The target is the flagellar protein FlgN from Desulfobacter.

Target sequence: MILPRVKADVETDSVAVLERKMVRIRALHKQLSHILETEYVSGMAYDSKSLKKLILRKRNCVNRFEHLVRAMGEQLGMMTGREMSSTMSRSLVDRVKMIQGLTPKQEEVLFGLANDLEQRHRELMKAASRNGLLFKSVLGRLSVTSKYVNHRNMGRTP

Starting binder sequence: QDELEKLDKKDAEKLAKEQNVDPEKMYKIYVGTDEEVVEVIKEVVEEDEDLDEEQKKLQYLQLKILLLQSVYKRSYRQFEYLKKVWNKL

In silico complex, binder last:
């Protein structure tokens, strides 16, 4: 009996598609991390010119990131037979572990990428939280100054 | 993608009403180049005929503070959106 070779080829293509999406998301994590680092320096300096440029760059990266993350979730859903949102709090590594029929080599590659993506995402969120704390502090100081300026203008009512 | 842009436009319209500034000029302040922004702020301040020179300086400072606040607020909002995208995975 001759084994159907088309099934193995389809499974290999699906793994390669997932791998490519994961690599692309990793590249976007790297770009976003760089943007956030530059944003922190510019935010410390009150450099609105730099911050405006970074808003545009970050918007483009976030849009691409959203597209790819959604596509990765859909690919995982097809490969696992499970909807992306059916269970809360599942890690990317856990989602990859649900894929059936992976060779040991494919498992090693995909688990490594999934772990790498999760670690890079935690680092990205840490940098973003640092920037968020800075921005809250700056906004608080600017609010005090804005109220003072408004009080001086209101005191000029005829 | 388009959601972030819509939020920025909505914020600019809200600020225009709050500051009694032409909505088109406020949006230019929000998204324009630094050269454009400086010119538009200057126009808004100088078009108010009821302001003396000290009041013009205070109004200019107020608009610059609002611009800076808007930049920090928009940057923070983009982070919250990014967090939501990943958390749905």
């Amino acid at each position: 009996m001759i084994l159907p070779r088309v099934k193995a080829d389809v499974e290999t293509d699906s793994v390669a598609v997932l791998e490519r999406k994961m690599v692309r998301i990793r590249a976007l994590h790297k770009q976003l991390s760089h943007i956030l680092e530059t944003e922190y320096v510019s935010g410390m300096a009150y450099d609105s010119k730099s911050l405006k440029k970074l808003i545009l760059r970050k918007r483009n990266c976030v849009n691409r990131f959203e597209h790819l993350v959604r596509a990765m979730g859909e690919q995982l859903g097809m490969m696992t037979g499970r909807e992306m949102s059916s269970t809360m709090s599942r890690s990317l590594v856990d989602r990859v572990k649900m894929i059936q029929g992976l060779t040991p080599k494919q498992e090693e590659v995909l688990f490594g990428l999934a772990n790498d993506l999760e670690q890079r995402h935690r680092e990205l969120m840490k940098a973003a939280s640092r920037n968020g704390l800075l921005f809250k502090s700056v906004l608080g100081r600017l609010s005090v100054t804005s109220k003072y300026v408004n009080h001086r203008n209101m005191g000029r009512t005829p | 993608q388009d959601e972030l842009e819509k939020l920025d436009k909505k914020d600019a319209e809200k600020l225009a009403k709050e500051q009694n500034v032409d909505p088109e000029k406020m949006y230019k302040i929000y998204v324009g180049t630094d050269e454009e922004v400086v010119e538009v702020i200057k126009e808004v301040v100088e078009e108010d005929e009821d302001l003396d020179e000290e009041q013009k300086k205070l109004q200019y400072l107020q608009l610059k503070i609002l611009l800076l606040q808007s930049v920090y607020k928009r940057s923070y909002r983009q982070f919250e959106y990014l967090k939501k995208v990943w958390n749905k995975l």

All structures and binding outcomes here are computed predictions, not measurements.

With phenylalanine in place of Arg74, would the binder be predicted to hold FlgN more firmly?

Result: No, less firmly, so the starting binder remains the working design. Arg74 rests against the target's Ile55, close to its similarly charged Arg59. Removing that repulsion sounds helpful, but the variant cannot be placed with confidence, leaving the loss unexplained.

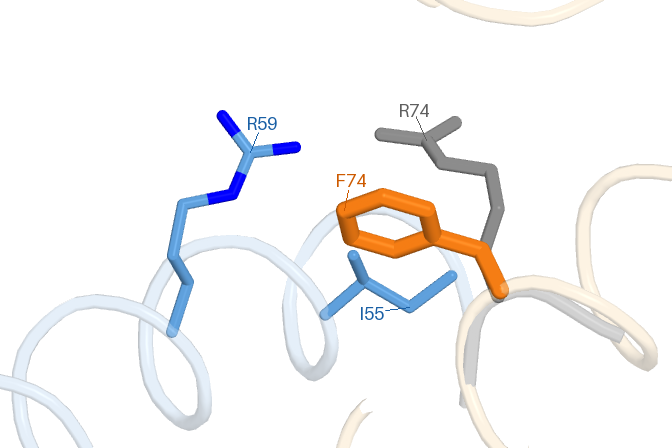
Phenylalanine (new, orange) in place of binder Arg74 (old, gray), with target residues Ile55 and Arg59 in blue. In every panel, a dashed line is a polar contact in that particular model; the text follows the consensus of the predictions, so the two can differ.

Does predicted binding get worse or better with serine in place of Val71?

Result: Better, most likely, and the swap is kept. Valine touches the target's Leu51 and Lys52, while serine touches only Leu51. A small polar group may suit the lysine's surroundings, though no new contact explains the gain.

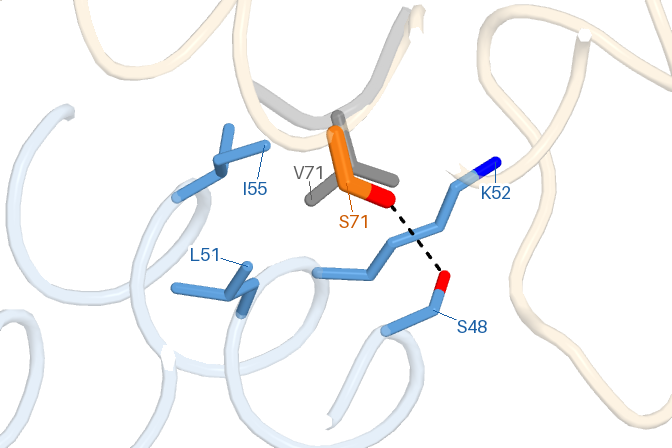
Serine in place of Val71, with target Ser48, Leu51, Lys52 and Ile55.

Is methionine in place of Gln55 a predicted upgrade or downgrade?

Result: A downgrade, so glutamine stays. Both side chains lie against the target's Arg156, and the contacts do not explain the difference.

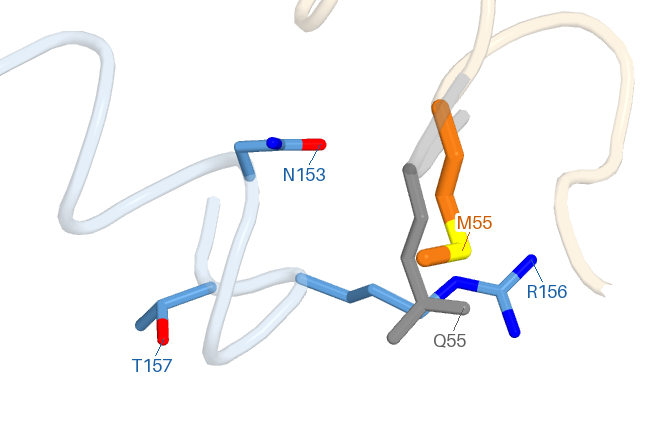
Methionine in place of Gln55, with target Asn153, Arg156 and Thr157.

What happens to modelled binding with methionine in place of Gln1?

Result: Greatly improved binding is predicted, and Met1 joins the working design. The binder's first residue loses its hydrogen bond to target Asn63 and finds no lasting partner. The benefit may be indirect: binder Asp2 gains a salt bridge to target Arg59, and binder Gln19 a hydrogen bond to target Ser146.

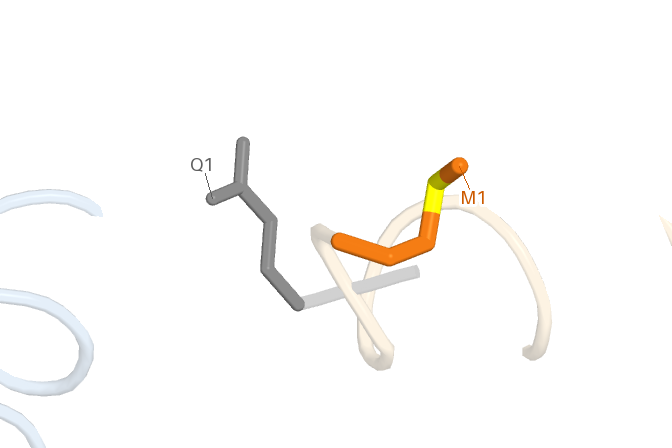
Methionine in place of Gln1, with the old binder laid onto the new pose and no target residue near enough to draw.

Might tryptophan in place of Leu4 be expected to weaken binding?

Result: Yes, poorer binding is expected, so leucine stays. Tryptophan keeps the contact with target Arg59 and adds a hydrogen bond to target Asn63. However, Arg59 trades its salt bridges with binder Asp2 and Glu5 for one with Asp8, suggesting that the bulky ring unsettles its neighbours.

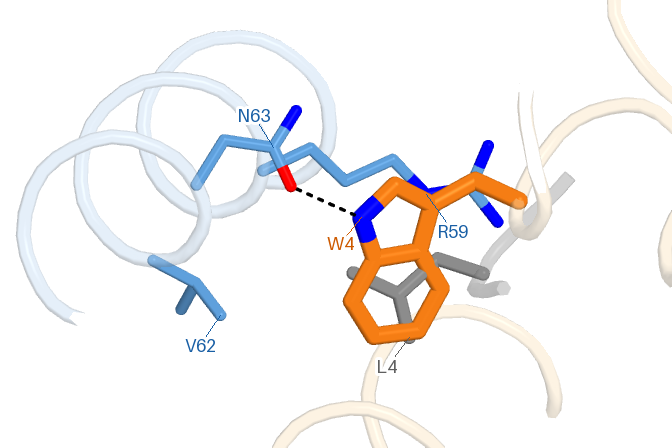
Tryptophan in place of Leu4, with target Arg59, Val62 and Asn63.

With serine in place of Leu67, is binding predicted to be tighter or looser?

Result: Tighter, and the swap carries forward. Leucine only grazes the target's Ser48, whereas serine hydrogen-bonds to its Lys52, plausibly a better use of this polar patch. Binder Asp34 also gains a hydrogen bond to Ser48, and Met1 now settles against target Arg59 and Asn63.

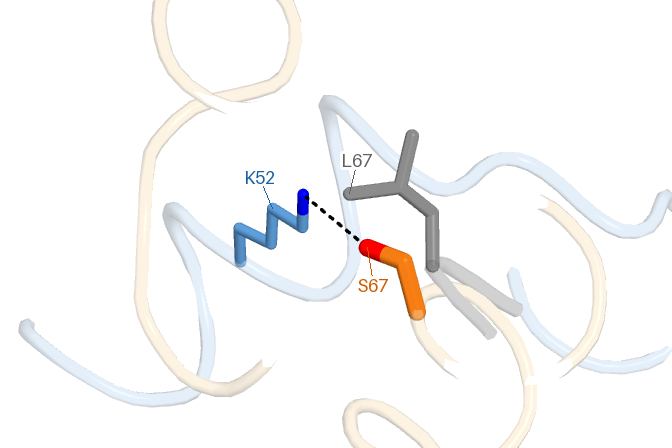
Serine in place of Leu67, with target Lys52.

Would tyrosine in place of Thr33 give a firmer predicted hold?

Result: No, about as firm as before, so threonine stays. From this binder loop, threonine only brushes target Lys52, while tyrosine lies across Lys52, Lys53 and Leu56. Next door, binder Asp34 loses its bonds to target Ser48 and Lys52, which may cancel the benefit.

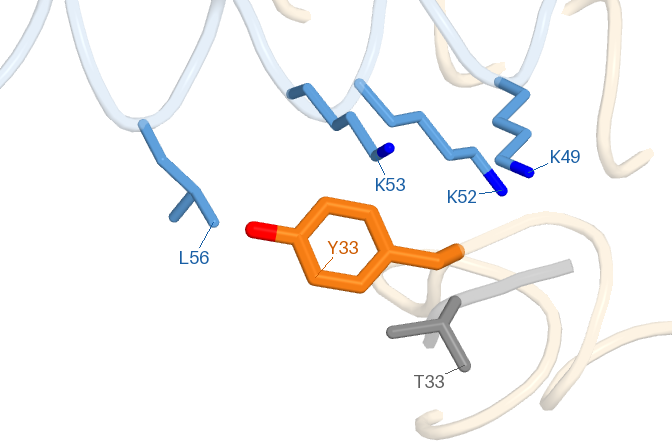
Tyrosine in place of Thr33, with target Lys49, Lys52, Lys53 and Leu56.

Does computed binding get worse or better with methionine in place of Leu61 and valine in place of Tyr72?

Result: Worse, most likely, and neither is kept. Position 61 touches target Val149 either way. Tyr72 hydrogen-bonds to the target's Gly43 backbone and nestles among its Leu51, Phe135, Val138, Leu139 and Leu142, while valine reaches only Phe135 and Leu139. Losing the ring is the likelier cause, though this round does not separate the swaps.

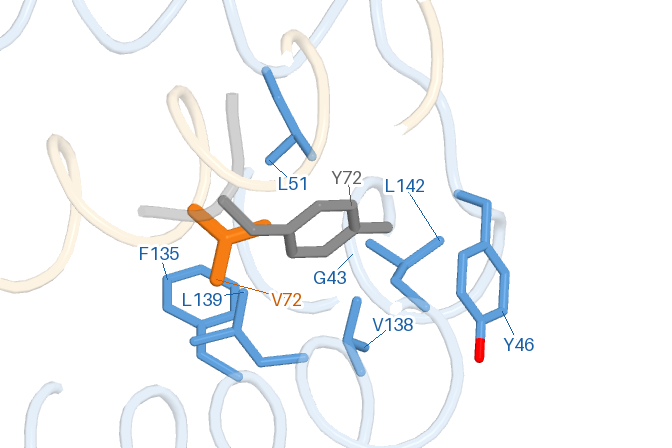
Valine in place of Tyr72, with target Gly43, Leu51, Phe135, Val138, Leu139 and Leu142.

Is aspartate in place of Met1, together with glutamate in place of Tyr76, a predicted upgrade or downgrade?

Result: A downgrade, so both are dropped. Met1 touches target Arg59, Val62 and Asn63, and aspartate keeps only Asn63. Tyr76 sits against target Gly132 and Lys136, which glutamate scarcely reaches despite its attraction to lysine. Either loss of packing could be responsible.

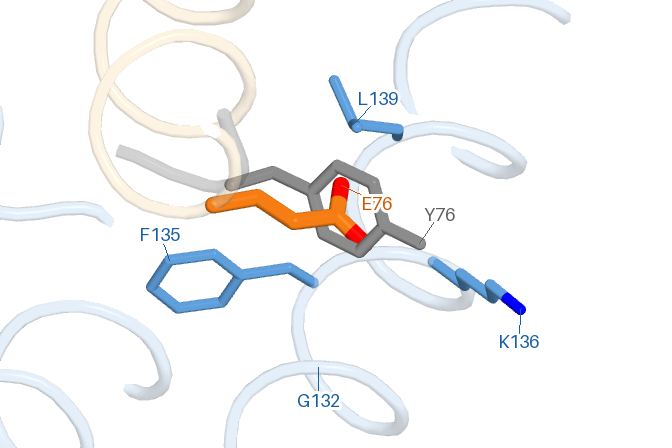
Glutamate in place of Tyr76, with target Gly132, Phe135, Lys136 and Leu139.

What is the predicted outcome of tryptophan in place of Asn87?

Result: Essentially unchanged binding in the model, so asparagine stays. It has no steady partner, and even tryptophan only skims target Met88, suggesting that this position lies outside the main interface.

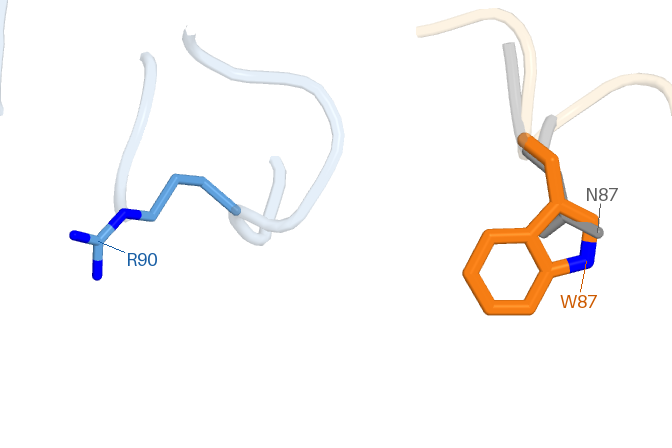
Tryptophan in place of Asn87, with target Arg90.

Might arginine in place of Trp86 be expected to make binding poorer?

Result: No, similar binding is expected, and the working design keeps tryptophan. Its ring contacts the target's His29, Phe65, Val69, Leu92 and His121. Arginine retains only His121, adding a backbone hydrogen bond to it, and binder Leu89 reaches that histidine too. These gains may offset the lost packing.

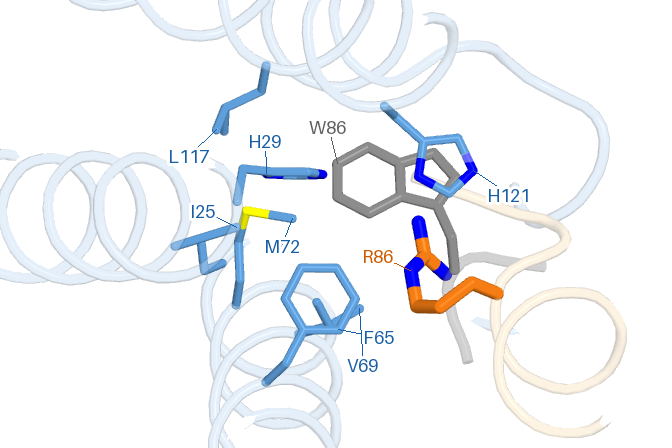
Arginine in place of Trp86, with target His29, Phe65, Val69 and His121.

With glutamate in place of Asp34 and leucine in place of Gln62, is modelled binding tighter or looser?

Result: Tighter, and both join the working design. Like aspartate, glutamate hydrogen-bonds to the target's Ser48, touches its Lys49 and pairs with its Lys52, though a bond to the Lys49 backbone goes. Leucine exchanges a hydrogen bond to target Ser146 for packing against Ser146, Val149 and Asn150. Elsewhere, binder Glu5 regains its salt bridge with target Arg59. Neither swap can be credited alone.

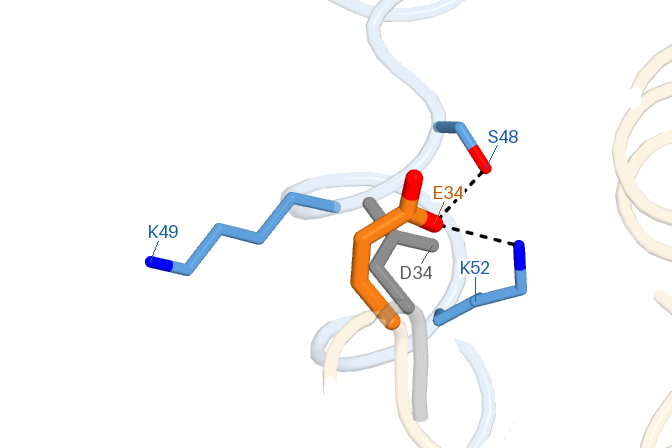
Glutamate in place of Asp34, with target Ser48, Lys49 and Lys52.

Would the binder be expected to hold on more firmly with tyrosine in place of Ser67?

Result: No, a far weaker hold is predicted, so serine stays. Tyrosine presses against target Ser48 and Lys52 but gives up serine's hydrogen bond to the lysine, and binder Glu34 loses its bonds to both. As with the earlier leucine, bulk seems a poor substitute for a small polar group.

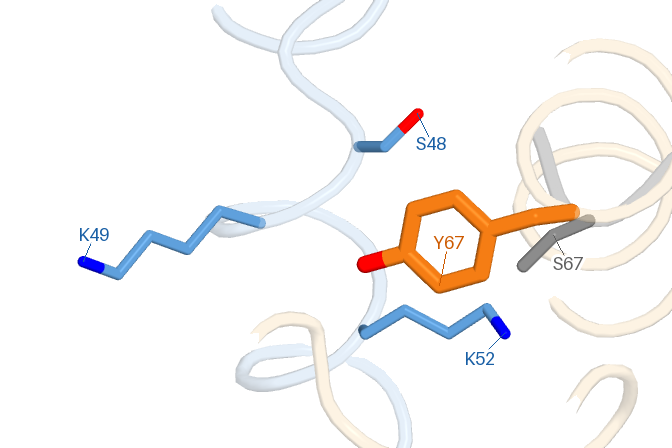
Tyrosine in place of Ser67, with target Ser48, Lys49 and Lys52.

Does predicted binding get worse or better with glycine in place of Leu62?

Result: Most likely neither, and leucine stays. Its packing against target Ser146, Val149 and Asn150 dwindles to a faint touch on Val149. That packing appears dispensable, hinting that the earlier paired gain came from adding Glu34 or removing Gln62.

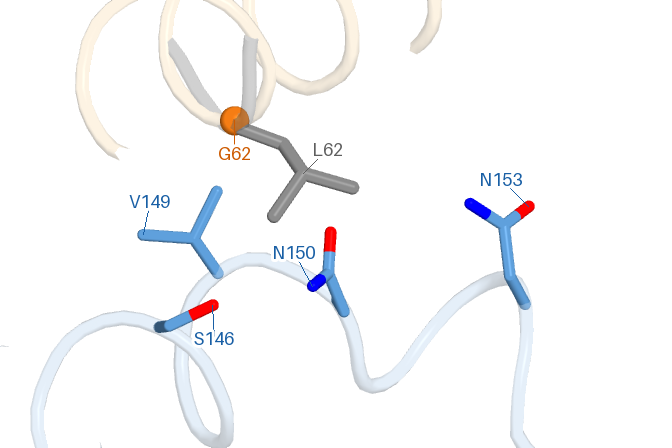
Glycine in place of Leu62, with target Ser146, Val149, Asn150 and Asn153.

For computed binding, is leucine in place of Lys83 an upgrade or a downgrade?

Result: A downgrade, so lysine stays. It stretches along target Met125, Ala128 and Ser129, while the shorter, branched leucine meets only Met125. Reach may matter more than greasiness here.

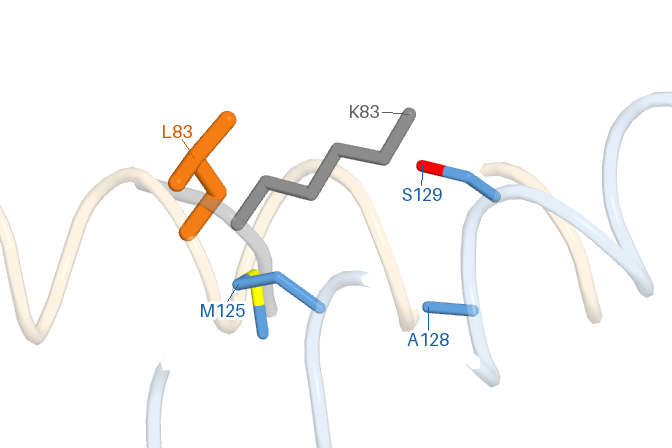
Leucine in place of Lys83, with target Met125, Ala128 and Ser129.

How does modelled binding respond to lysine in place of Ser75?

Result: Severely impaired binding is predicted, and serine stays. Serine hydrogen-bonds to both Glu39 and Lys58 of the target. Lysine forms a salt bridge with Glu39 but brings its positive charge close to Lys58, which also loses its hydrogen bond to binder Gln78. Repulsion and crowding probably outweigh the new pairing.

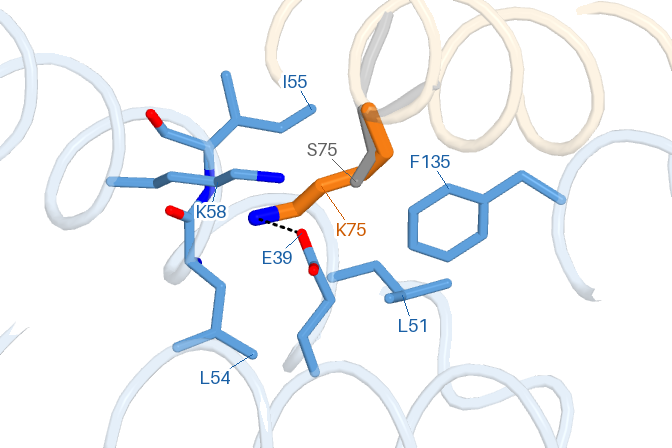
Lysine in place of Ser75, with target Glu39, Leu54, Ile55, Lys58 and Phe135.

Might arginine in place of Met1 be expected to loosen binding?

Result: Yes, poorer binding is expected, so methionine stays. Its contacts with target Arg59, Val62 and Asn63 vanish, as does binder Glu5's salt bridge to Arg59. Another positive charge may be unwelcome beside that arginine.

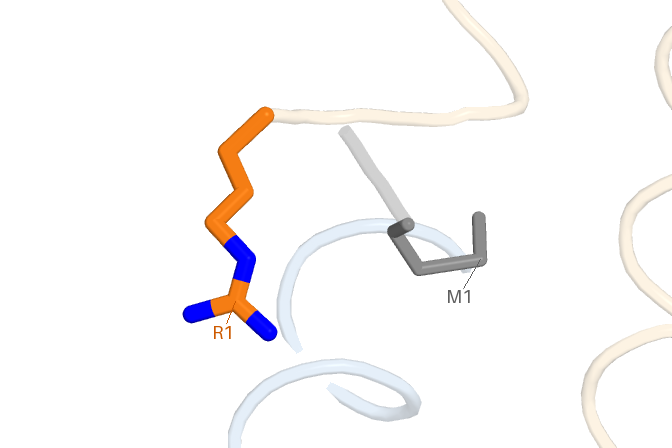
Arginine in place of Met1, with the old binder laid onto the new pose and no target residue near enough to draw.

The best design of the series carries Met1, Glu34, Leu62, Ser67 and Ser71. It is predicted to bind far better than the start, with a confidently modelled interface.

Final binder sequence: MDELEKLDKKDAEKLAKEQNVDPEKMYKIYVGTEEEVVEVIKEVVEEDEDLDEEQKKLQYLLLKILSLQSSYKRSYRQFEYLKKVWNKL

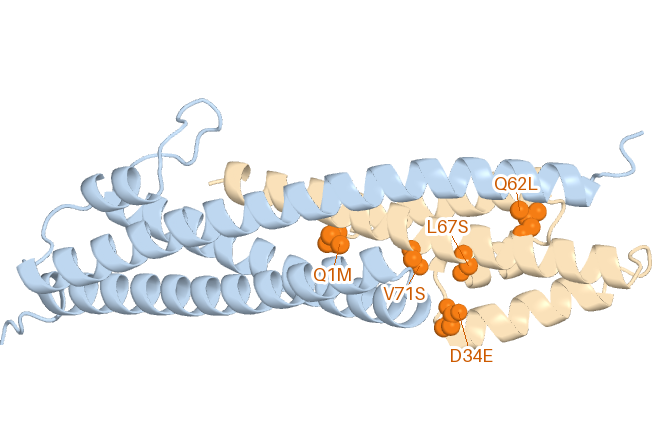
The final complex, with the target pale blue, the binder pale orange and side chains that differ from the start as orange spheres.

The predictions favor a binder whose fourth helix carries most of the interface. They point to a large ring at Tyr72 for the target's hydrophobic patch around Phe135, and perhaps another at Tyr76, although both were changed only in paired swaps. Long side chains fare better at Lys83, and Arg74 is preferred to phenylalanine. Binder Phe79, Tyr81, Leu82 and Val85 extend the packing but were never varied, while positions 62, 86 and 87 tolerate the swaps tried.

Facing the target's Lys52 and Lys58, the predictions favor small polar serines at binder positions 67, 71 and 75, with an acidic residue at 34 pairing with Lys52. Near target Arg59, they prefer methionine at binder position 1 and leucine at 4. They disfavor bulky rings at 4 and 67 and positive charge at 1 and 75, all of which cost existing hydrogen bonds or salt bridges.